The binder covers a patch of a bacterial phosphoesterase where a helix runs through a loop into a strand, presenting hydrophobic side chains, exposed backbone and a few charges. It is a 90-residue minibinder that meets this surface mainly with its third strand and second helix.

Target sequence: MSYRIVVVSDSHGNLHALRRIVEHEYPFDMLIHCGDGVGDLFHAGIPLEAVVVRVPGNVDMGRVTDMEQVVFHDVGDRRIMVTHGDLFRLHQGYEDILREGRKSAADFIFFGHTHKKFLLPGKPLLFNPGPVSSGVYGLVTIDGEWRFEHRRLEEGQ

Starting binder sequence: ERELDVEVREGGVEVIRMTADEFLDRLEEVGKRIFVFPEFEDGRWILNFRVEKEDGSRVAFLVPLPSEEEAEELEEELRELYRERRRRRR

Structure prediction before any mutation:
Amino acid sequence: MSYRIVVVSDSHGNLHALRRIVEHEYPFDMLIHCGDGVGDLFHAGIPLEAVVVRVPGNVDMGRVTDMEQVVFHDVGDRRIMVTHGDLFRLHQGYEDILREGRKSAADFIFFGHTHKKFLLPGKPLLFNPGPVSSGVYGLVTIDGEWRFEHRRLEEGQ
Amino acid sequence: ERELDVEVREGGVEVIRMTADEFLDRLEEVGKRIFVFPEFEDGRWILNFRVEKEDGSRVAFLVPLPSEEEAEELEEELRELYRERRRRRR
Repeated sequence: MSYRIVVVSDSHGNLHALRRIVEHEYPFDMLIHCGDGVGDLFHAGIPLEAVVVRVPGNVDMGRVTDMEQVVFHDVGDRRIMVTHGDLFRLHQGYEDILREGRKSAADFIFFGHTHKKFLLPGKPLLFNPGPVSSGVYGLVTIDGEWRFEHRRLEEGQ
Repeated sequence: ERELDVEVREGGVEVIRMTADEFLDRLEEVGKRIFVFPEFEDGRWILNFRVEKEDGSRVAFLVPLPSEEEAEELEEELRELYRERRRRRR
């Protein structure tokens, strides 16, 4: 049985898409929200058994209390770093975010902010699931190896 | 052993004191799809547990807590306990 991580970001109030993602990928072991709409999780119907990792983005003002902007979590013998990305000058490249990940020995960095799907192999590996507001998200499956996928909701009108 | 004050909304409102294990037993007696979300209501933080019955209707179990921090802590504690219980059944 593989371990499944749903990775979402930049939901920006699109509760319908978020609920569809959760329902479609059920069952899963972990959900990561990389920010900009972290409050949308309250309405997504996340199963009680799932581990939830979330960080605030730049538009989560007013609901951001003492929520940490950079979170580390261990999955098996690997360490993930989750952040929105707005702290790391992503328009100028990835050196700052990579430096932060390496400082804390992260194997993988999950981020958002740019609204663009992104995967860069390396140590650490960078993964941006793309924006839920555009119907895209990520799925990570772990069955001996970590497999990273970008997925898209089917248009269903 | 932590005890919770649980407000059950099923045809009326009851407040019942129980342990975390007893609470999860109660949720599982109602249904298998169990969802949780925090909310702020009437000046208090509340963990709202919604359980889907076989007929598709839903029952709400509310656990009020004095702060957001305590609600977050309980949510994480209950998620971990629930995962452990599911593992034991296999």

All structures and effects described here come from computation, and none was measured in an experiment. Each step mutates the reference, meaning the best design so far, and is compared with it.

Step 1, Arg79Lys, makes the starting design less likely to bind, by the model. From the second helix, Arg79 lies against target Leu48 and hydrogen bonds to the backbone of target Pro47, Leu48 and Ala50. Lysine keeps the charge and the packing but loses these bonds, which suggests that the site needs arginine's broad guanidinium group.

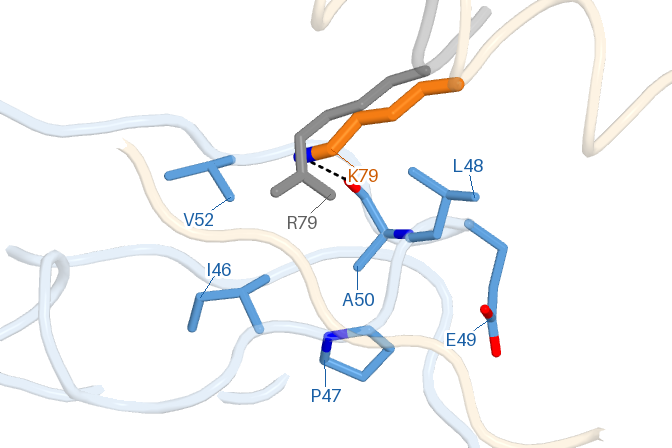
Arg79Lys beside target Ile46 to Ala50 and Val52, with the old side chain in gray, the new one in orange and the target residues in blue. In every panel, a dashed line is a polar contact in that particular model; a bond that most other predictions lack is treated as absent in the text.

In step 2, Arg79Glu leaves the design far less likely to bind, by the model. No reliable pose emerges, so the new contacts are unknown. A carboxylate cannot donate hydrogen bonds and is probably a poor partner for the loop's backbone carbonyls.

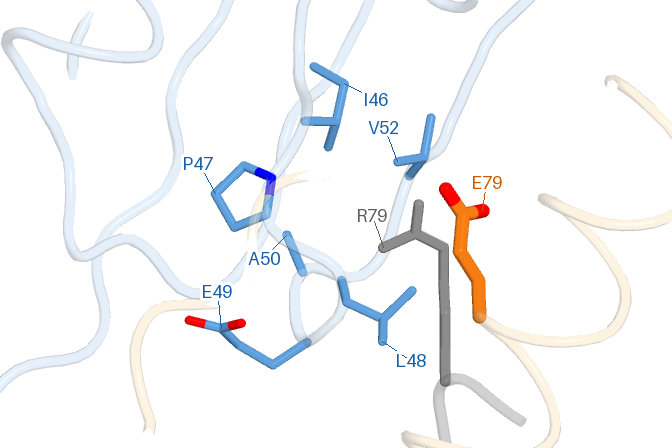
Arg79Glu with target Pro47, Leu48 and Ala50.

Step 3 tests Ile34Tyr+Arg83Ser, which the model finds less likely to bind. Binder Ile34, on the third strand, pairs with the backbone of target Leu48 and packs against that residue, while binder Arg83, on the second helix, rests on target Glu49 and Val51. The mutant cannot be placed with confidence, and neither mutation can be blamed alone.

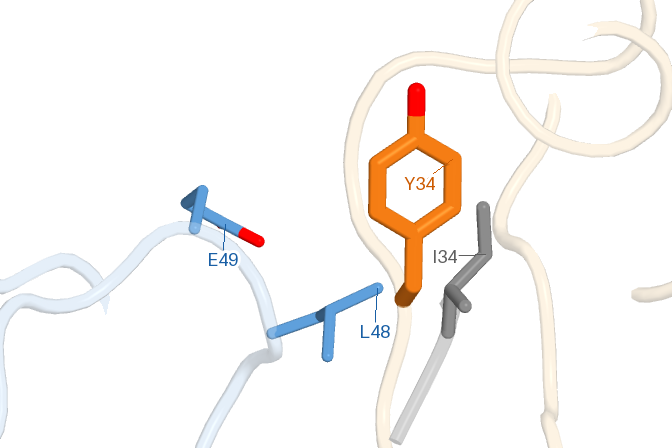
Ile34Tyr near target Leu48 and Glu49.

With Glu72Gln, in step 4, the design is predicted to be more likely to bind and becomes the reference. The glutamate, on the second helix, forms a salt bridge with target Arg54, whereas glutamine only grazes target Arg54 and Phe42. Elsewhere, binder Phe37 gains packing against target His43. The salt bridge may be worth little here, though the contacts do not clearly explain the gain.

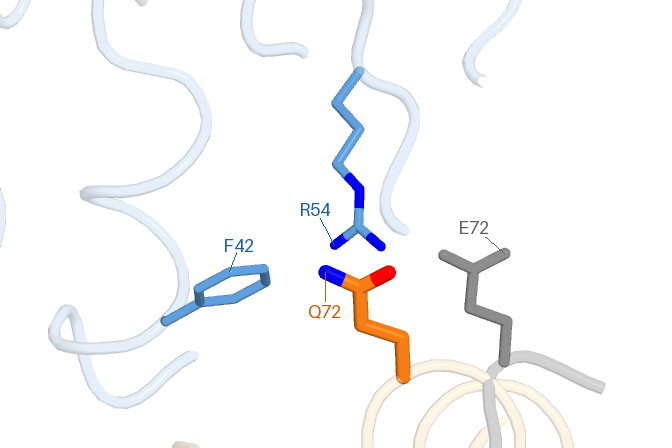
Glu72Gln with target Phe42 and Arg54.

Step 5, Arg33Lys+Phe37Gln, gives a design that is more likely to bind, by the model, and both third-strand mutations are carried forward. Lys33 stays against target Tyr26 but gives up arginine's salt bridge with target Glu23. Gln37 trades the ring's contact with target His43 for a hydrogen bond to the backbone of target Gly45, and binder Phe35 now also touches target Tyr26. An amide plausibly suits this exposed backbone, but the two effects are not separated.

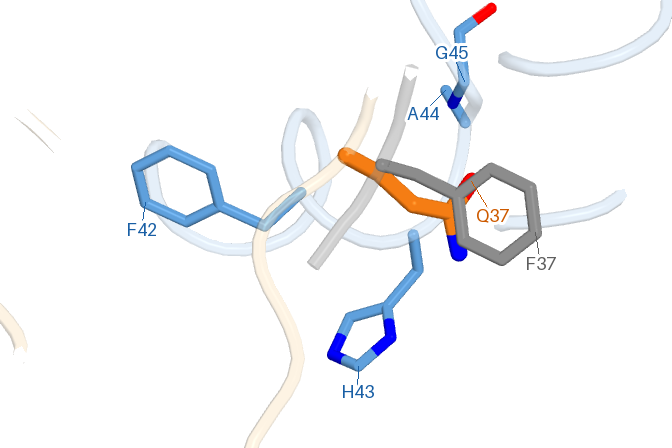
Phe37Gln alongside target Phe42 to Gly45.

Glu75Gln, in step 6, is far less likely to bind according to the model. The glutamate, on the second helix, only brushes target Phe42, and glutamine finds no lasting contact. Binder Arg83 also loses a hydrogen bond to the backbone of target Ala50, but these changes hardly account for so large a drop.

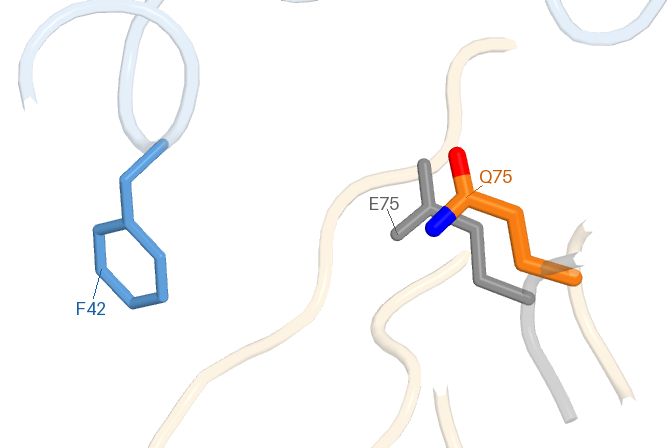
Glu75Gln next to target Phe42.

Step 7 introduces Pro38Val, which the model rates more likely to bind, making it the new reference. Proline, on the third strand, simply rests on target Phe42. Valine packs against target Phe42 and His43, and its backbone hydrogen bonds to both, probably helped by the backbone NH that proline lacks. On the binder helix, Glu68 gains a hydrogen bond to target His43, and Glu75 and Glu76 settle against target Phe42. These gains apparently outweigh the contacts lost between binder Phe35 and target Gly45 and between binder Arg83 and target Glu49 and Ala50.

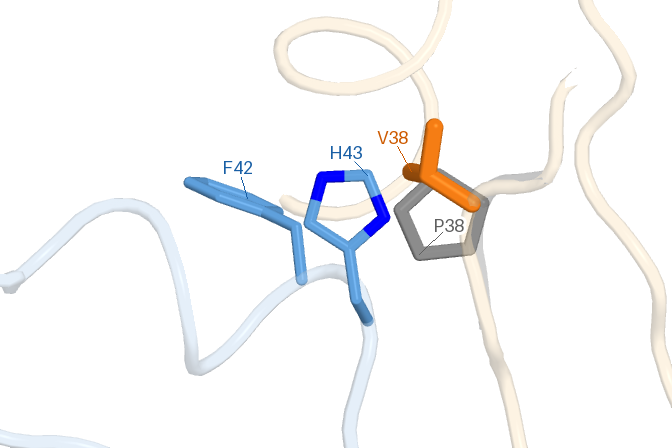
Pro38Val with target Phe42 and His43, the old binder superimposed on the new pose.

In step 8, Arg79Ile makes predicted binding far less likely. Isoleucine still touches target Leu48, but loses target Ile46 and Val52 along with all of arginine's hydrogen bonds to the loop. Binder Arg83 also leaves target Val51. Hydrophobic contact alone seems unable to replace the polar network.

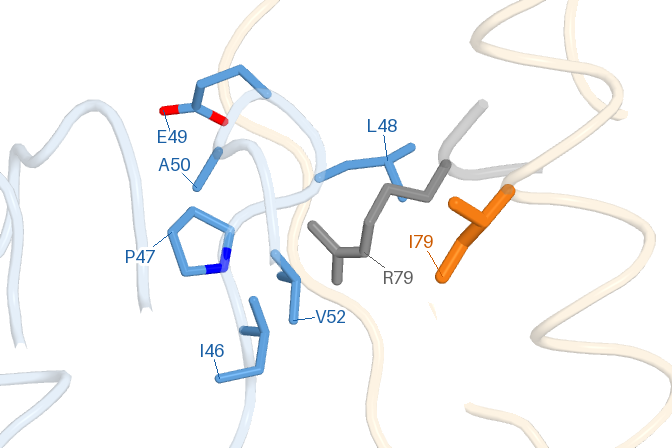
Arg79Ile facing target Ile46 to Ala50 and Val52.

Step 9, Glu68Phe, leaves the design about as likely to bind, by the model, and is not kept. The hydrogen bond to target His43 gives way to ring packing on target Phe42. Binder Glu75 and Glu76 lose their hold on that residue and binder Phe49, on the fourth strand, leaves target Leu48, while binder Arg83 and Arg86 reach target Glu49. The gains and losses appear to cancel.

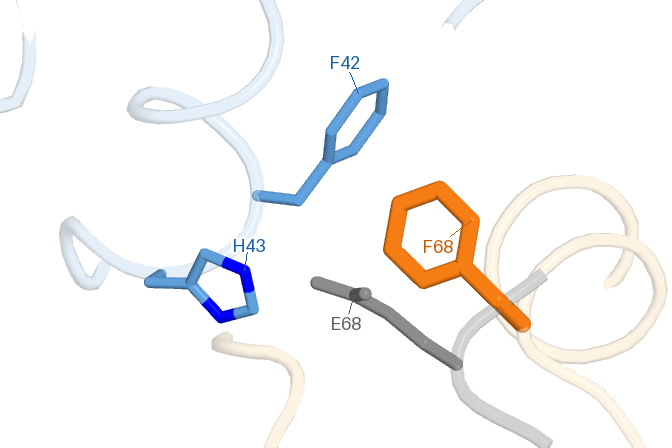
Glu68Phe near target Phe42 and His43.

Val38Tyr+Arg83Val, in step 10, yields a design that the model considers far less likely to bind. Tyr38 retains the packing and the backbone pairing with target Phe42, but neither it nor binder Glu68 hydrogen bonds to target His43 any longer. Val83 touches target Glu49 as well as Val51. The bulky ring may disturb the fit around target His43, although removing the arginine could matter as much.

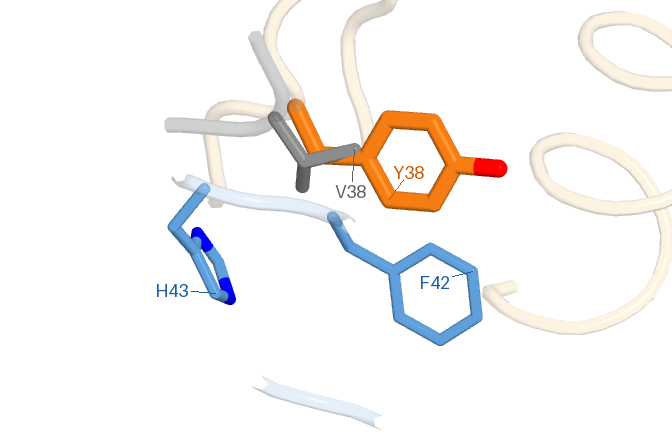
Val38Tyr beside target Phe42 and His43.

Step 11 applies Phe35Val+Arg79Tyr, and the result is far less likely to bind, by the model. Val35 exchanges target Tyr26 for Gly45 and Ile46 while staying on Pro47. Tyr79 hydrogen bonds to the target backbone at Ala50 and Val52, but no longer at Pro47 or Leu48. The drop fits the other replacements of Arg79, though the smaller residue at binder position 35 may contribute.

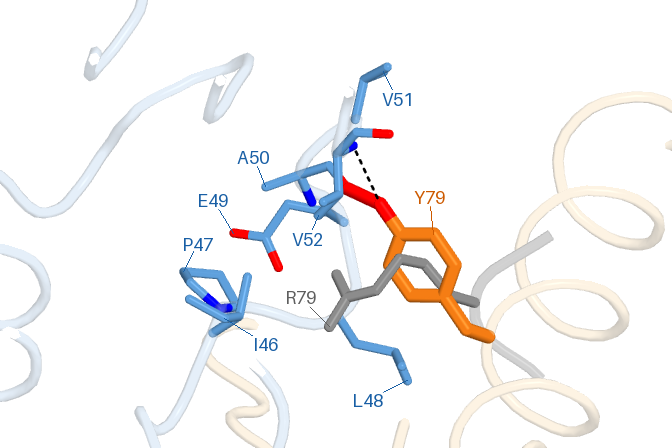
Arg79Tyr along target Ile46 to Val52.

For Val36Trp+Tyr82Phe, in step 12, the model makes binding far less likely. Val36, on the third strand, pairs with the backbone of target Gly45 and Ile46 and leans on target Leu48. Tryptophan adds packing on target Phe42 and Ile46 but loses the Gly45 bond, and binder Arg79 loses contacts with target Ile46 and Pro47. On the helix, Phe82 covers target Leu48 and Glu49 as tyrosine does. Crowding by the indole is a plausible cause, but it is not tested alone.

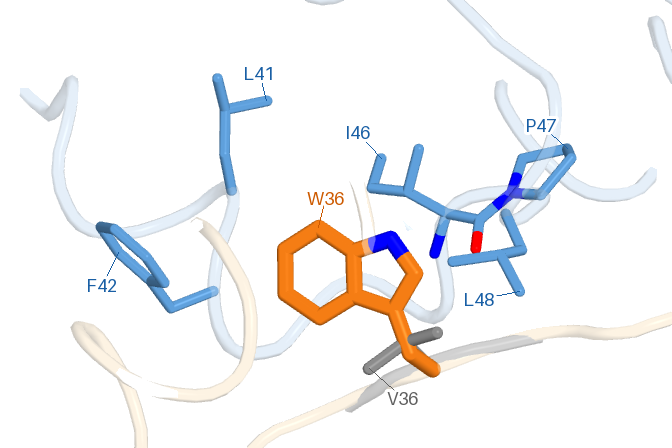
Val36Trp among target Phe42, Ile46, Pro47 and Leu48.

Step 13, Val38Met, is predicted to be about as likely to bind as the reference, so valine stays. Methionine makes the same packing and backbone bonds with target Phe42 and His43. Binder Glu68 loses its bond to target His43, while binder Arg83 regains target Glu49 and Ala50. The advantage over proline thus seems to lie more in the backbone than in valine's particular shape.

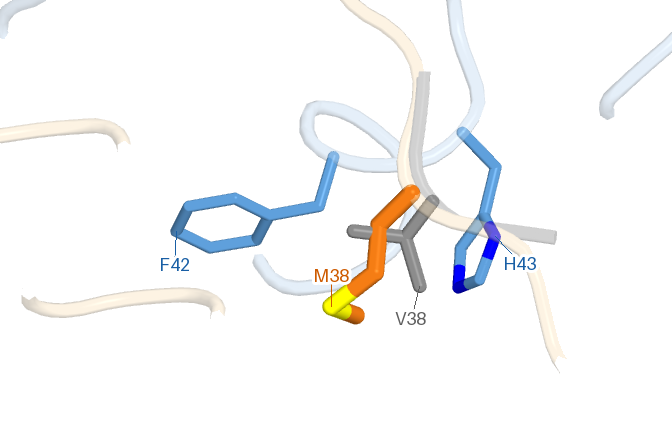
Val38Met with target Phe42 and His43.

In step 14, Val36Ile makes the design less likely to bind, by the model. Isoleucine preserves valine's own contacts, but binder Phe49 comes away from target Leu48 and binder Arg83 from target Val51. Even an extra methylene may be enough to displace neighbouring parts of the interface.

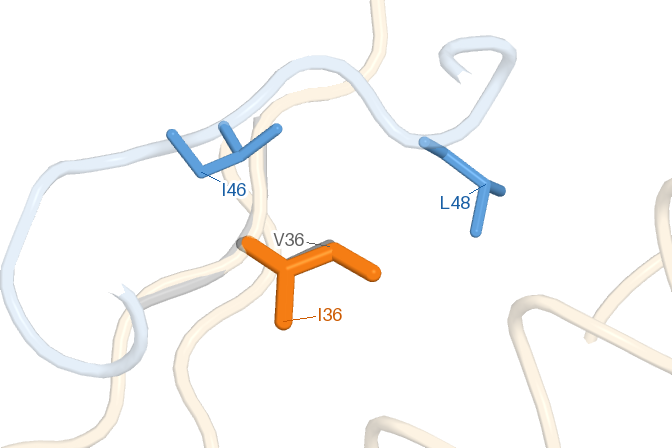
Val36Ile beside target Ile46 and Leu48.

Step 15 repeats Glu75Gln, which is now more likely to bind, by the model, and enters the reference. Glutamine keeps the glutamate's packing on target Phe42 and adds a hydrogen bond to its backbone, something an amide can donate and a carboxylate cannot. Binder Gln37 also gains packing on target Gly45. The background differs from that of step 6 only by Pro38Val, which presumably brings binder position 75 within reach of its partner.

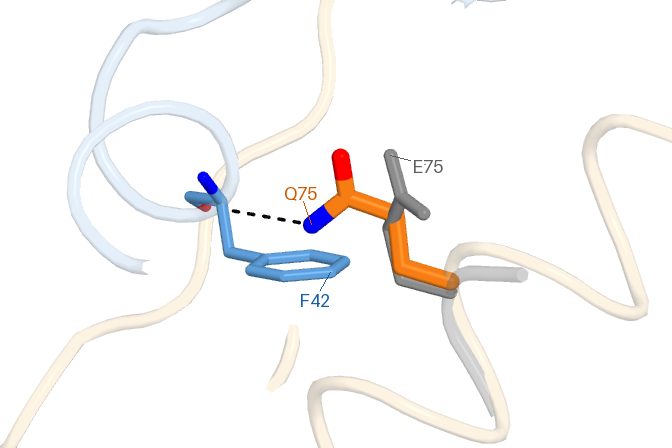
Glu75Gln with target Phe42.

Glu76Asp, in step 16, leaves the modelled likelihood of binding essentially unchanged and is not adopted. Both acids pack against target Phe42 and form a salt bridge with target Arg54, so the shorter side chain appears to reach far enough from the helix.

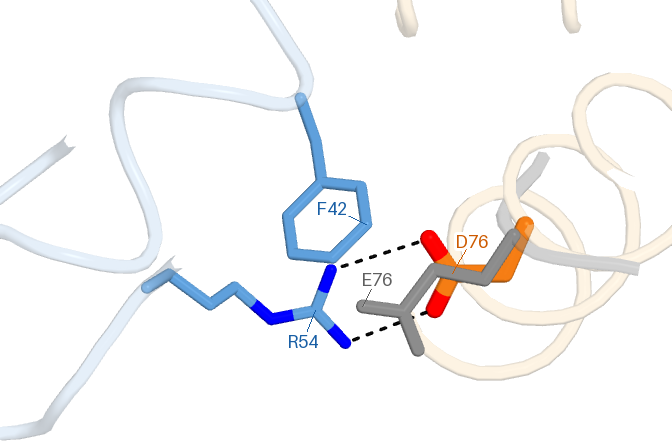
Glu76Asp near target Phe42 and Arg54.

With Val36Asn, in step 17, the design is far less likely to bind, by the model. Valine's backbone pairing with target Ile46 and packing on target Leu48 dwindle to glancing contacts, and binder Glu68 loses its bond to target His43. Asparagine is similar in size, so its polarity and weaker preference for strands are the probable causes.

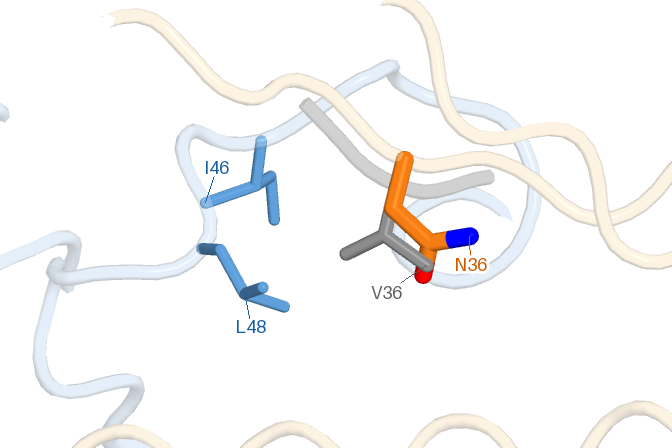
Val36Asn next to target Ile46 and Leu48.

Step 18, Phe35Tyr, gives a design that the model finds less likely to bind. Either ring lies against target Tyr26 and Pro47, so the contacts do not explain the loss. The added hydroxyl may be partly buried without a partner.

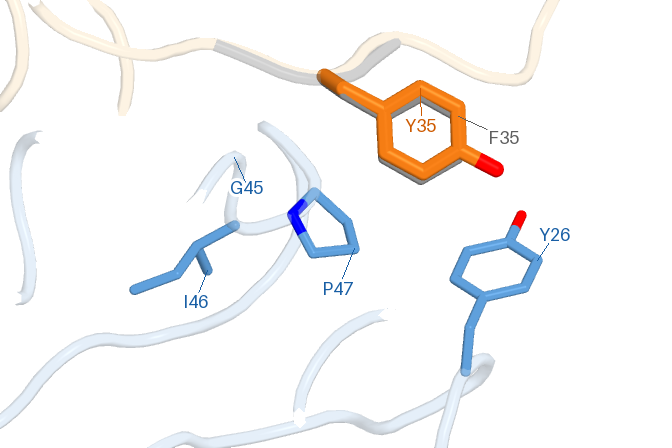
Phe35Tyr with target Tyr26, Gly45, Ile46 and Pro47.

The best design overall is the reference from step 15, carrying Arg33Lys+Phe37Gln+Pro38Val+Glu72Gln+Glu75Gln. By the model, it is far more likely to bind than the starting design, and its interface is predicted with confidence.

Final binder sequence: ERELDVEVREGGVEVIRMTADEFLDRLEEVGKKIFVQVEFEDGRWILNFRVEKEDGSRVAFLVPLPSEEEAQELQEELRELYRERRRRRR

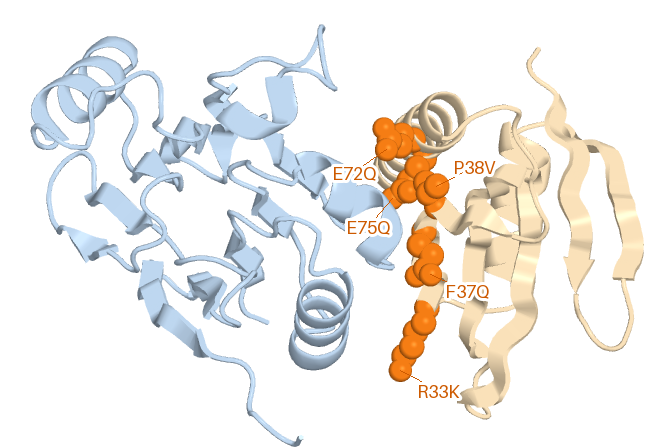
The final complex, with the target in pale blue, the binder in pale orange and the side chains that differ from the start as orange spheres.

The predictions favor a binder that hydrogen bonds to the target backbone from Phe42 to Ala50 while covering target Phe42 and Leu48. On the binder strand, positions 34, 36 and 38 supply the backbone pairing. Position 36 does best with the small, hydrophobic valine, position 38 with valine or methionine, and position 35 with phenylalanine, while Lys33 and Gln37 are favored as a pair. On the binder helix, Arg79 anchors the target loop, with Tyr82 and Arg83 packing nearby. Glutamine is preferred at 72, and at 75 once Val38 has replaced proline, and either acid serves at 76 opposite target Arg54. The predictions argue against replacing Arg79, even with lysine, and against a larger or polar residue at 36, a hydroxyl on the ring at 35, or proline at 38.